Fitting a nanobody to a Bacteroidota NIPSNAP domain protein

How do you bind a surface where acidic, basic and hydrophobic side chains sit side by side? Every polar group the binder covers gives up water and needs a new partner, and a charge that suits one neighbour may repel the next. That is the problem posed by this site, formed from strands, helices and loops of a NIPSNAP domain-containing protein from Bacteroidota.

The target sequence, possibly one domain of the protein: MAFHNKETSIESPIHQLRIYQVPKENRMVFHERFRDHAHRIMKKYGFNIVSIWESNFNNKVEFVYLLEWKDKKTMENAWKNFMADQEWKDIKKESSKIHGTFVENIEDRTLMLTDYSPQKKLLKE

The starting nanobody: QVQLVESGGGLVQPGRSLRLSCAASGYTVGLNRMAWYRQAPGKQRELVASIDNLGDTNYADSVKGRFTISRDNGKNTVYLQMNSLKPEDTAVYYCNVNYDEYWGQGTQVTVSS

A model of the two together, with the target as the first chain:
Amino acid sequence: MAFHNKETSIESPIHQLRIYQVPKENRMVFHERFRDHAHRIMKKYGFNIVSIWESNFNNKVEFVYLLEWKDKKTMENAWKNFMADQEWKDIKKESSKIHGTFVENIEDRTLMLTDYSPQKKLLKE
Amino acid sequence: QVQLVESGGGLVQPGRSLRLSCAASGYTVGLNRMAWYRQAPGKQRELVASIDNLGDTNYADSVKGRFTISRDNGKNTVYLQMNSLKPEDTAVYYCNVNYDEYWGQGTQVTVSS
């Protein structure tokens, strides 16, 4: 009888790391927009932010946040809804009109937990 | 600065094929999430296909089996192969990186019956 090795349907969450390189002159307005608007609107669409950090490297401000998602489909749908949100679009348009381009570069990495990770889920047990 | 330039659109008959290209500068396509979106008149922009930093692809249900996203790291270019085109595929097609808020001009695809 042939053996069939089937992976279980129990899936670990996936994580999404985002790194924004922000010109120093835009540091305060970028944080204000994220803190006061983006964070709230993201929450509306089910974004699960693990943590938000700031760092400095080579004369640039780096704004970093980590998201936790049930799966890739949930992630893509949440981003679709967030990017289509009219309040968020209006806020971005107004910010761009006043300050121009806020951010020089955005990195995005989908991360998969290893089976030896100490945690299987980073947000609330 | 990031520049994403879409090309390869055109007018084609139903059932034909097109290949769209997205030339990227400022990002390495193999290290980032690259995606194709489309927007038909009067409709919201929708995800068509994506390929992430792990090489995993995702497709809209309406294009599965007909469209293929790929990348050529040597040319730093992302492609969308569109086979068996239908009138409902008519739209402006955009490439996007990392869910960025910036959108270029796109490339028009028209499938005329």
């Amino acid at each position: 009888m042939a053996f069939h090795n089937k992976e279980t349907s129990i899936e670990s969450p996936i994580h999404q790391l985002r790194i924004y390189q922000v010109p120093k002159e835009n540091r305060m307005v970028f944080h204000e927009r994220f803190r006061d608007h983006a964070h709230r609107i993201m929450k509306k669409y089910g974004f699960n932010i693990v943590s938000i950090w700031e760092s400095n490297f080579n004369n640039k401000v780096e704004f970093v946040y980590l998201l936790e998602w049930k799966d890739k489909k949930t992630m893509e749908n949440a981003w679709k809804n967030f990017m289509a949100d009219q309040e968020w679009k209006d806020i971005k348009k107004e910010s761009s009109k006043i300050h121009g381009t806020f951010v020089e570069n955005i990195e995005d990495r989908t991360l998969m937990l290893t089976d030896y990770s100490p945690q299987k889920k980073l947000l609330k047990e | 600065q990031v520049q994403l330039v879409e090309s390869g659109g055109g007018l084609v008959q139903p059932g034909r094929s097109l290949r769209l290209s997205c030339a990227a500068s400022g990002y390495t396509v193999g290290l980032n999430r690259m995606a194709w979106y489309r927007q038909a008149p009067g409709k919201q922009r929708e995800l068509v296909a994506s390929i992430d930093n792990l090489g995993d692809t995702n497709y809209a249900d309406s294009v599965k089996g007909r469209f293929t996203i790929s990348r050529d790291n040597g040319k730093n270019t992302v492609y969308l192969q569109m086979n068996s085109l239908k009138p409902e595929d008519t739209a402006v097609y955009y490439c996007n990186v990392n869910y960025d808020e910036y959108w270029g001009q796109g490339t028009q695809v028209t499938v005329s019956s």

All structures and binding outcomes here are computed, not measured. Numbering runs sequentially along each chain, without an antibody scheme, and residues are the nanobody's unless marked as the target's. Each mutant is built from and compared with the reference, the best design so far.

1. G26P+N98M+D100S is predicted to bind far better than the starting design. In CDR3, Met98 gives up the hydrogen bonds Asn98 makes to target Arg18 and Ile106, while Ser100 and, in CDR1, Pro26 only graze the surface. The gains appear elsewhere: Leu31 settles against target Glu107 and Arg109 and pairs backbone to backbone with target Asp108. This grip on the strand may outweigh the loss of Tyr27's hydrogen bonds and of Arg33's salt bridge to target Glu76. No single substitution can be credited, and all three carry forward.

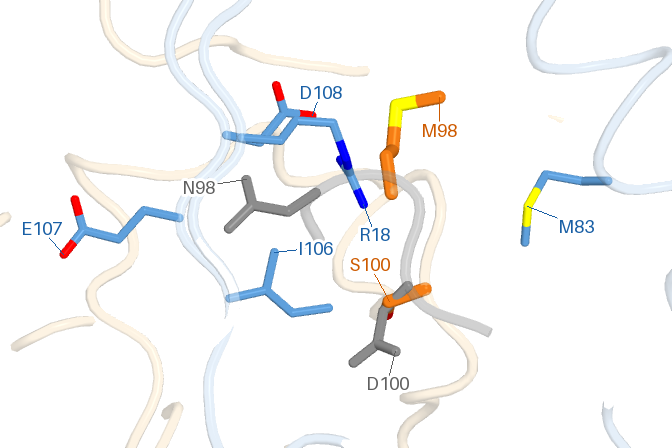
N98M and D100S, with old side chains gray and new ones orange, beside target Arg18, Met83, Ile106 and Asp108 in blue. In every panel, a dashed line is a polar contact in that particular model; the discussion ignores those that don't recur across predictions.

2. L31F+N53H+S100N ranks far worse than the reference. Phe31 keeps the backbone pairing but loses Leu31's contact with target Arg109. In CDR2, His53 preserves what Asn53 does, although Asp52 loses a hydrogen bond to target Thr110. Asn100 remains peripheral. Two new rings may fit poorly along this strand, but the contact changes are modest for so large a drop.

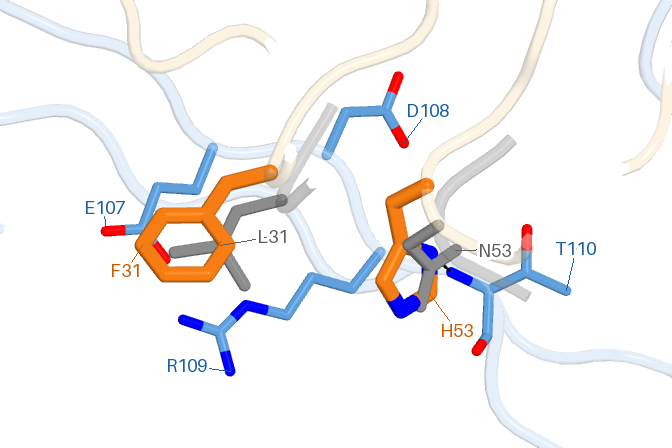
L31F and N53H beside target residues Glu107 to Thr110.

3. L31Y+L54Y+M98N comes out far behind in the prediction. Asn98 recovers its original hydrogen bonds, and Tyr54 in CDR2 reaches target Met112. However, Tyr31 loses both the packing and the backbone pairing of leucine, and Asn32 no longer bonds to the backbone of target Ile106 and Asp108. Even salt bridges regained with target Lys72 and Glu76 apparently cannot replace CDR1's hold on the strand.

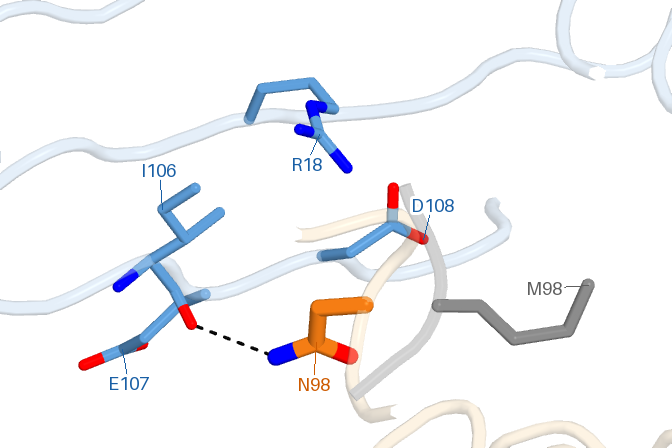
M98N with target Arg18, Ile106, Glu107 and Asp108.

4. D56A+Y99V+Y102W is predicted to impair binding greatly. In CDR3, Val99 retains the backbone bond to target Arg18 and the contact with target Trp79, but Trp102 loses Tyr102's hydrogen bond to the backbone of target Val103 and finds no steady partner. Position 56 in CDR2 stays marginal. Leu31, though unchanged, loses its strand contacts, which may be the larger cost.

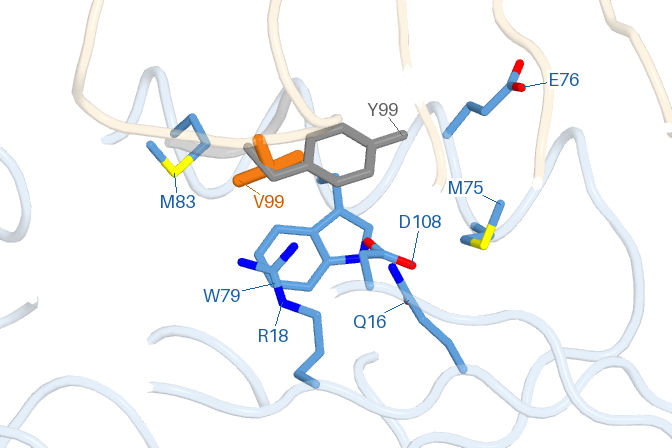
Y99V among target residues including Arg18, Trp79, Met83 and Asp108.

5. Y27L+L31R+Y99N is superior by the score and becomes the reference. Arg31 keeps leucine's packing and backbone pairing and adds a salt bridge to target Glu107, as a long aliphatic stem with a charged tip allows. Asn99 holds on to target Arg18 and Trp79 while adding a hydrogen bond to target Asp108. In CDR1, Leu27 gives up packing against target Asn105 but still covers target Ile106, now joined by Tyr102. Adding polar partners at little cost in packing plausibly explains the gain, and all three substitutions carry forward.

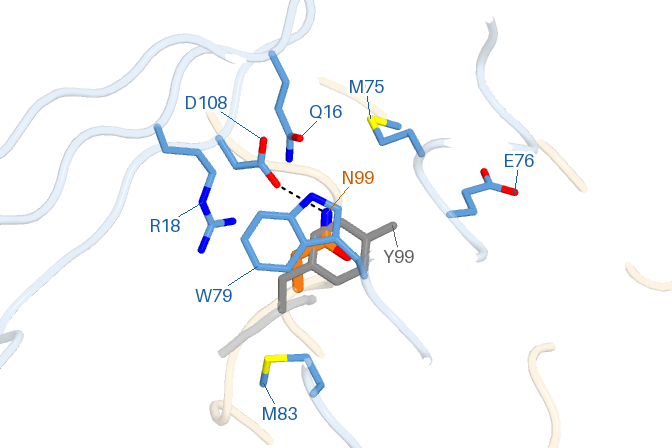
Y99N among target residues including Arg18, Glu76, Trp79 and Asp108.

6. R31K+N53S+Y102W ranks about level with the reference, which stays in place. Lys31 keeps the packing and backbone pairing but loses the salt bridge, and its charge lies near target Arg109. Ser53 retains only the bond to the backbone of target Thr110. Trp102 trades a hydrogen bond for broad contact from target Val103 to Ile106, perhaps offsetting those losses.

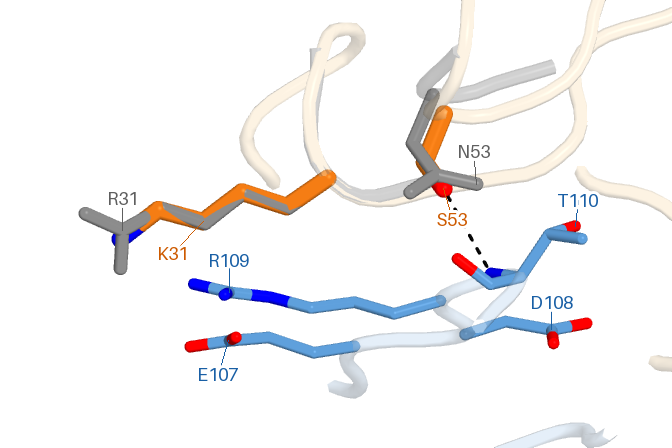
R31K and N53S beside target residues Glu107 to Thr110.

7. D52Y+D56N+S100R is predicted to bind far worse. The original residues only brush the target, and the mutant cannot be placed reliably, so contacts offer no explanation. The substitutions add considerable bulk and make the nanobody more positive, and either might matter.

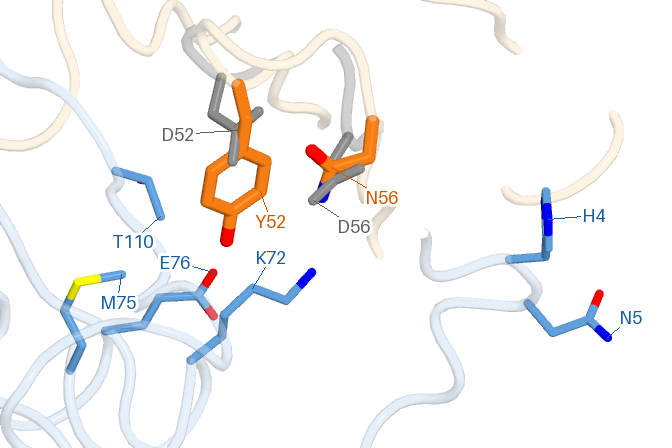
D52Y and D56N with target residues including Lys72, Glu76 and Thr110.

8. L27F+D56S+S100D is far inferior by the score. Two previously marginal positions find partners: Ser56 hydrogen-bonds to target Lys72, and Asp100 forms a salt bridge with target Lys92. But Phe27 loses leucine's contact with target Ile106, and Arg31 loses its salt bridge and backbone pairing. New contacts on the helices seem a poor exchange for those on the strand.

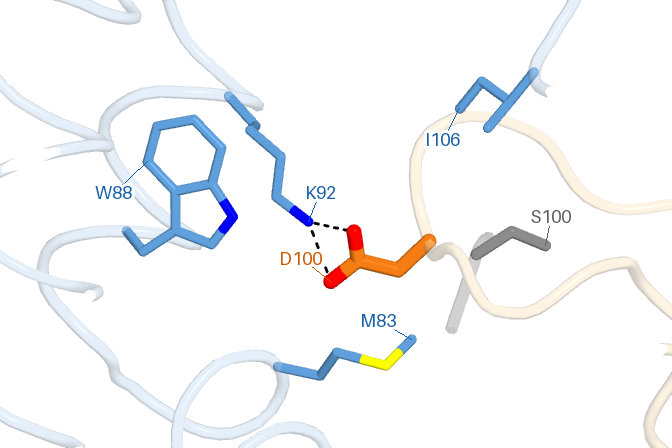
S100D with target Met83, Trp88, Lys92 and Ile106.

9. R31D+L54E+E101S falls far behind in the prediction. No trustworthy binding mode emerges, so only the old contacts can guide us. The substitutions remove Arg31's salt bridge to target Glu107, Glu101's salt bridge from CDR3 to target Lys92, and the leucine covering target Thr110 and Met112. In the old orientation, Asp31 would also face an acidic neighbour.

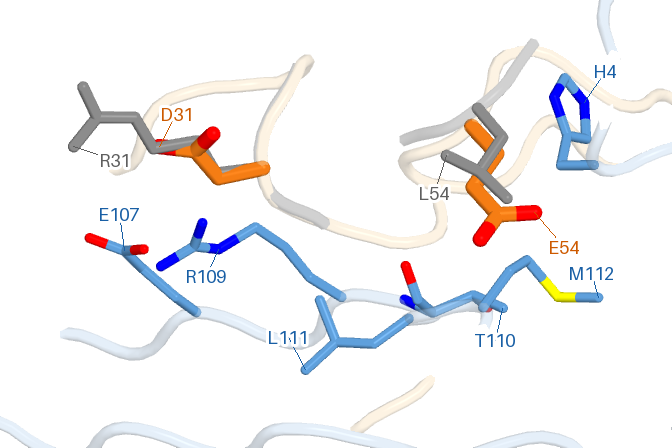
R31D and L54E, laid onto the reference pose, near target Glu107, Arg109, Thr110 and Met112.

10. L27Y+R31L+L54E ranks far worse. Tyr27 lies against target Asn105 and Ile106, but Leu31 makes only glancing contact with the strand. Glu54 leaves target Thr110 and Met112 for a salt bridge with target Lys72. The nanobody shifts, and Asn99 loses its hydrogen bonds. Since an earlier reference accommodates Tyr27 and Leu31, Glu54 is the natural suspect, though it is not tested alone.

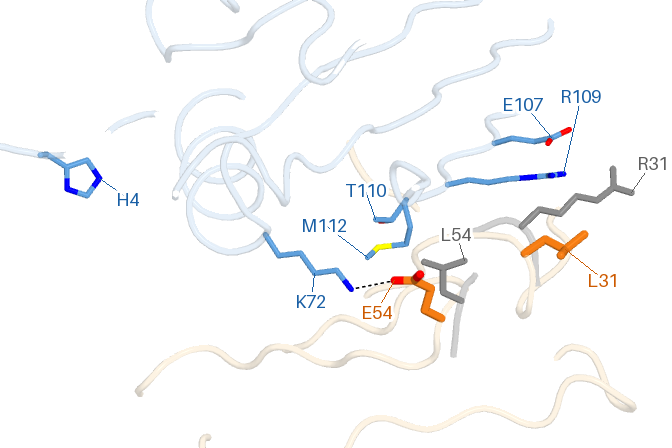
R31L and L54E with target residues including Lys72, Glu107, Thr110 and Met112.

11. D52L+D56A+N58S is predicted to impair binding. These CDR2 positions have at most light contact with the target, before or after. Further away, Arg31 stops packing against target Arg109 and is left with that like charge nearby. The polar CDR2 residues may therefore support the interface indirectly, but the contacts do not settle it.

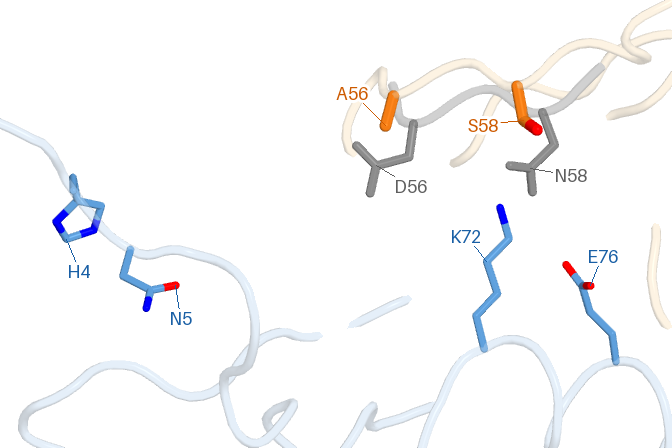
N58S and D56A with target His4, Asn5, Lys72 and Glu76.

12. R31L+N53H+L54E comes out far behind the reference in the prediction. Leu31 and His53 maintain the bonds to the target backbone, yet the salt bridge to target Glu107 is gone, and Glu54 fails to replace leucine's packing on target Thr110 and Met112. A carboxylate is costly to pull out of water, so it probably suits this patch badly. A new salt bridge from Asp52 to target Lys72 does not rescue the mutant.

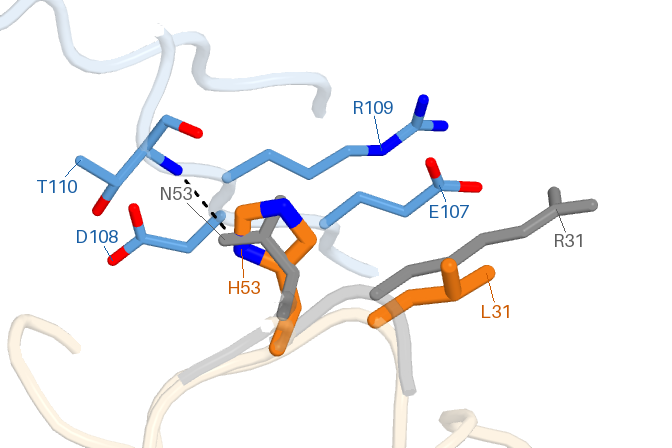
R31L and N53H beside target residues Glu107 to Thr110.

13. R31K+S100K+Y102T is predicted to bind much worse. Lys100 reaches target Ile106, but the short Thr102 loses tyrosine's contacts, and Lys31 has neither the salt bridge nor the pairing with target Asp108. The nanobody moves, breaking hydrogen bonds from Asn32 and Asn99. Lys31 is tolerated in mutant 6, which points toward the added charge at 100 or the missing ring at 102.

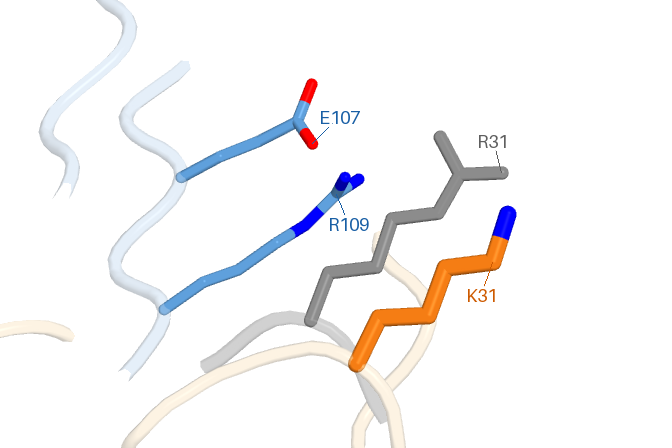
R31K with target Glu107 and Arg109.

14. R31T+N53T+L54H is far inferior to the reference by the score. Both threonines keep their bonds to the target backbone, but neither packs against target Arg109, and position 31 loses its salt bridge. His54 gains a bond to the backbone of target Thr110 while giving up target Met112. Backbone hydrogen bonds appear insufficient without side chains that cover the strand.

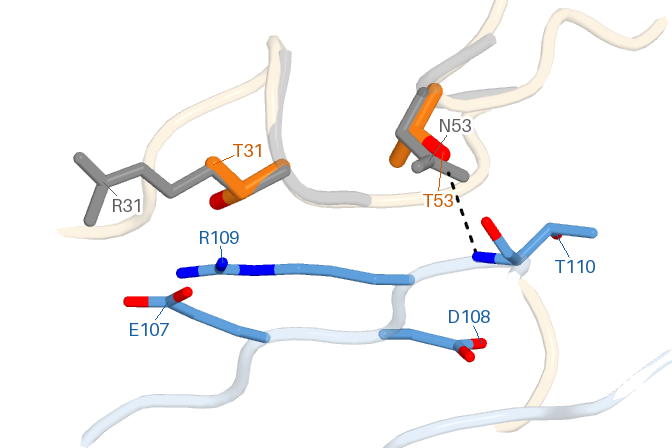
R31T and N53T beside target residues Glu107 to Thr110.

15. R31K+N53S+S100D ranks much worse. Lys31 and Ser53 behave as in mutant 6. Asp100 engages far more than serine does, bridging to target Arg18 and hydrogen-bonding to target Tyr20, but Glu101 loses target Lys92 and Arg33 loses its bond to target Thr110. The gap between this mutant and mutant 6 could reflect harm from Asp100, the absence of Trp102, or both.

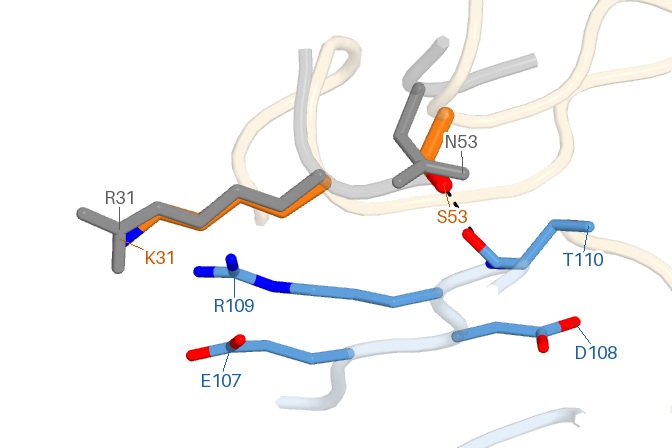
R31K and N53S with target Glu107, Asp108, Arg109 and Thr110.

16. L27D+N53K+D56I is predicted to impair binding severely. The modelled complex is too uncertain to read new contacts from. In the reference orientation, Asp27 would put a charge where leucine covers target Ile106, and Lys53 would sit beside the positive target Arg109. Both are plausible penalties, while position 56 has little contact to lose.

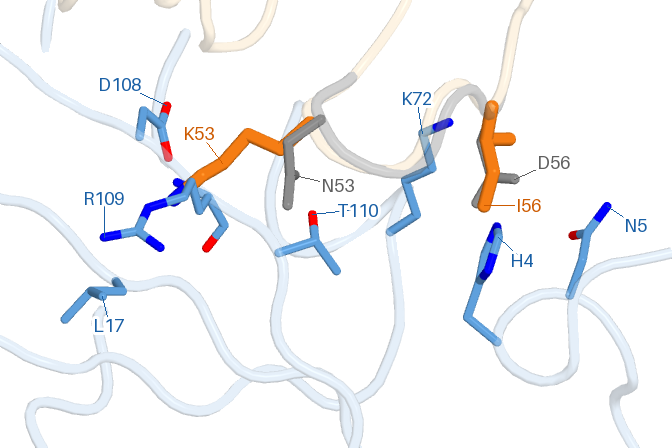
N53K and D56I, laid onto the reference pose, near target Lys72, Arg109 and Thr110.

17. P26K+N32I+N53D comes out behind in the prediction. Lys26 gains a backbone hydrogen bond to target Asn105, and Asp53 adds contacts with target Thr110. Ile32 still touches target Glu107, but it has no side-chain amide to bond with the backbone of target Ile106 and Asp108. Losing those bonds probably outweighs the gains.

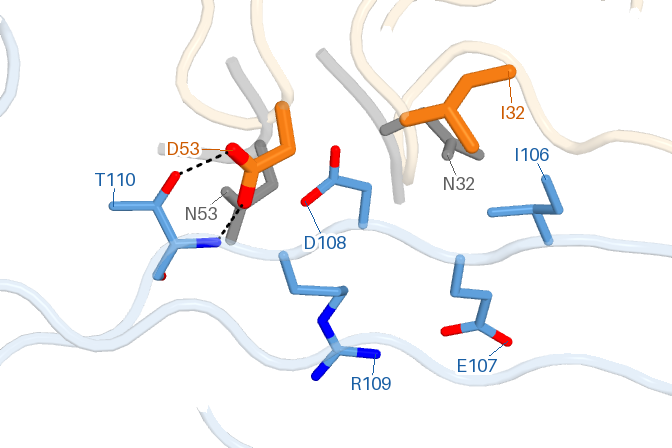
N53D and N32I along target residues Ile106 to Thr110.

The best design overall is mutant 5, which carries G26P+Y27L+L31R+N98M+Y99N+D100S. It is predicted to bind far better than the starting nanobody, and its interface is modelled with confidence.

Its sequence: QVQLVESGGGLVQPGRSLRLSCAASPLTVGRNRMAWYRQAPGKQRELVASIDNLGDTNYADSVKGRFTISRDNGKNTVYLQMNSLKPEDTAVYYCNVMNSEYWGQGTQVTVSS

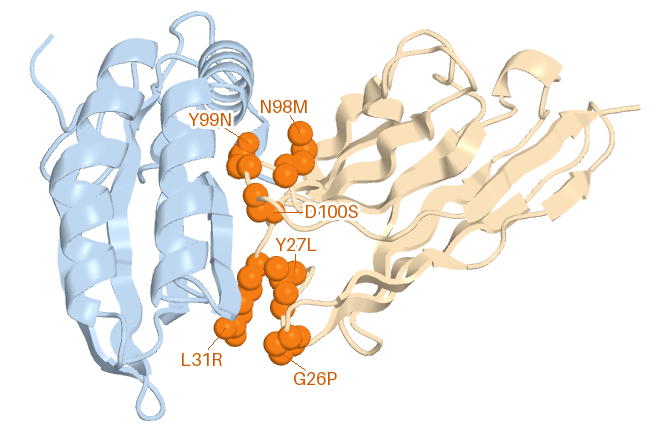
The final complex, with the target pale blue, the nanobody pale orange and side chains that differ from the start as orange spheres.

The predictions favor a binder that holds the target strand from Ile106 to Thr110 by both backbone and side chains. Because substitutions come in groups, the preference at each position is an inference. In CDR1, that means leucine at 27 over target Ile106, arginine at 31 for packing and a salt bridge to target Glu107, and asparagine at 32 for the target backbone. Arg33 adds a salt bridge to target Asp108 and rests against target Met75. In CDR2, Asn53 combines a hydrogen bond with packing, and hydrophobic Leu54 covers target Thr110 and Met112.

In CDR3, the favored set is Val97 against target Ile106, a small amide at 99 near target Arg18 and Asp108, a small neutral residue at 100, glutamate at 101 for target Lys92, and an aromatic ring at 102. The predictions disfavor combinations that put a ring or a short side chain at 31, an acid at 54 or a charge at 100, or that replace Asp52 and Asp56. Above all, they disfavor extra contacts at the edge of the site that come at the expense of CDR1's hold on the strand.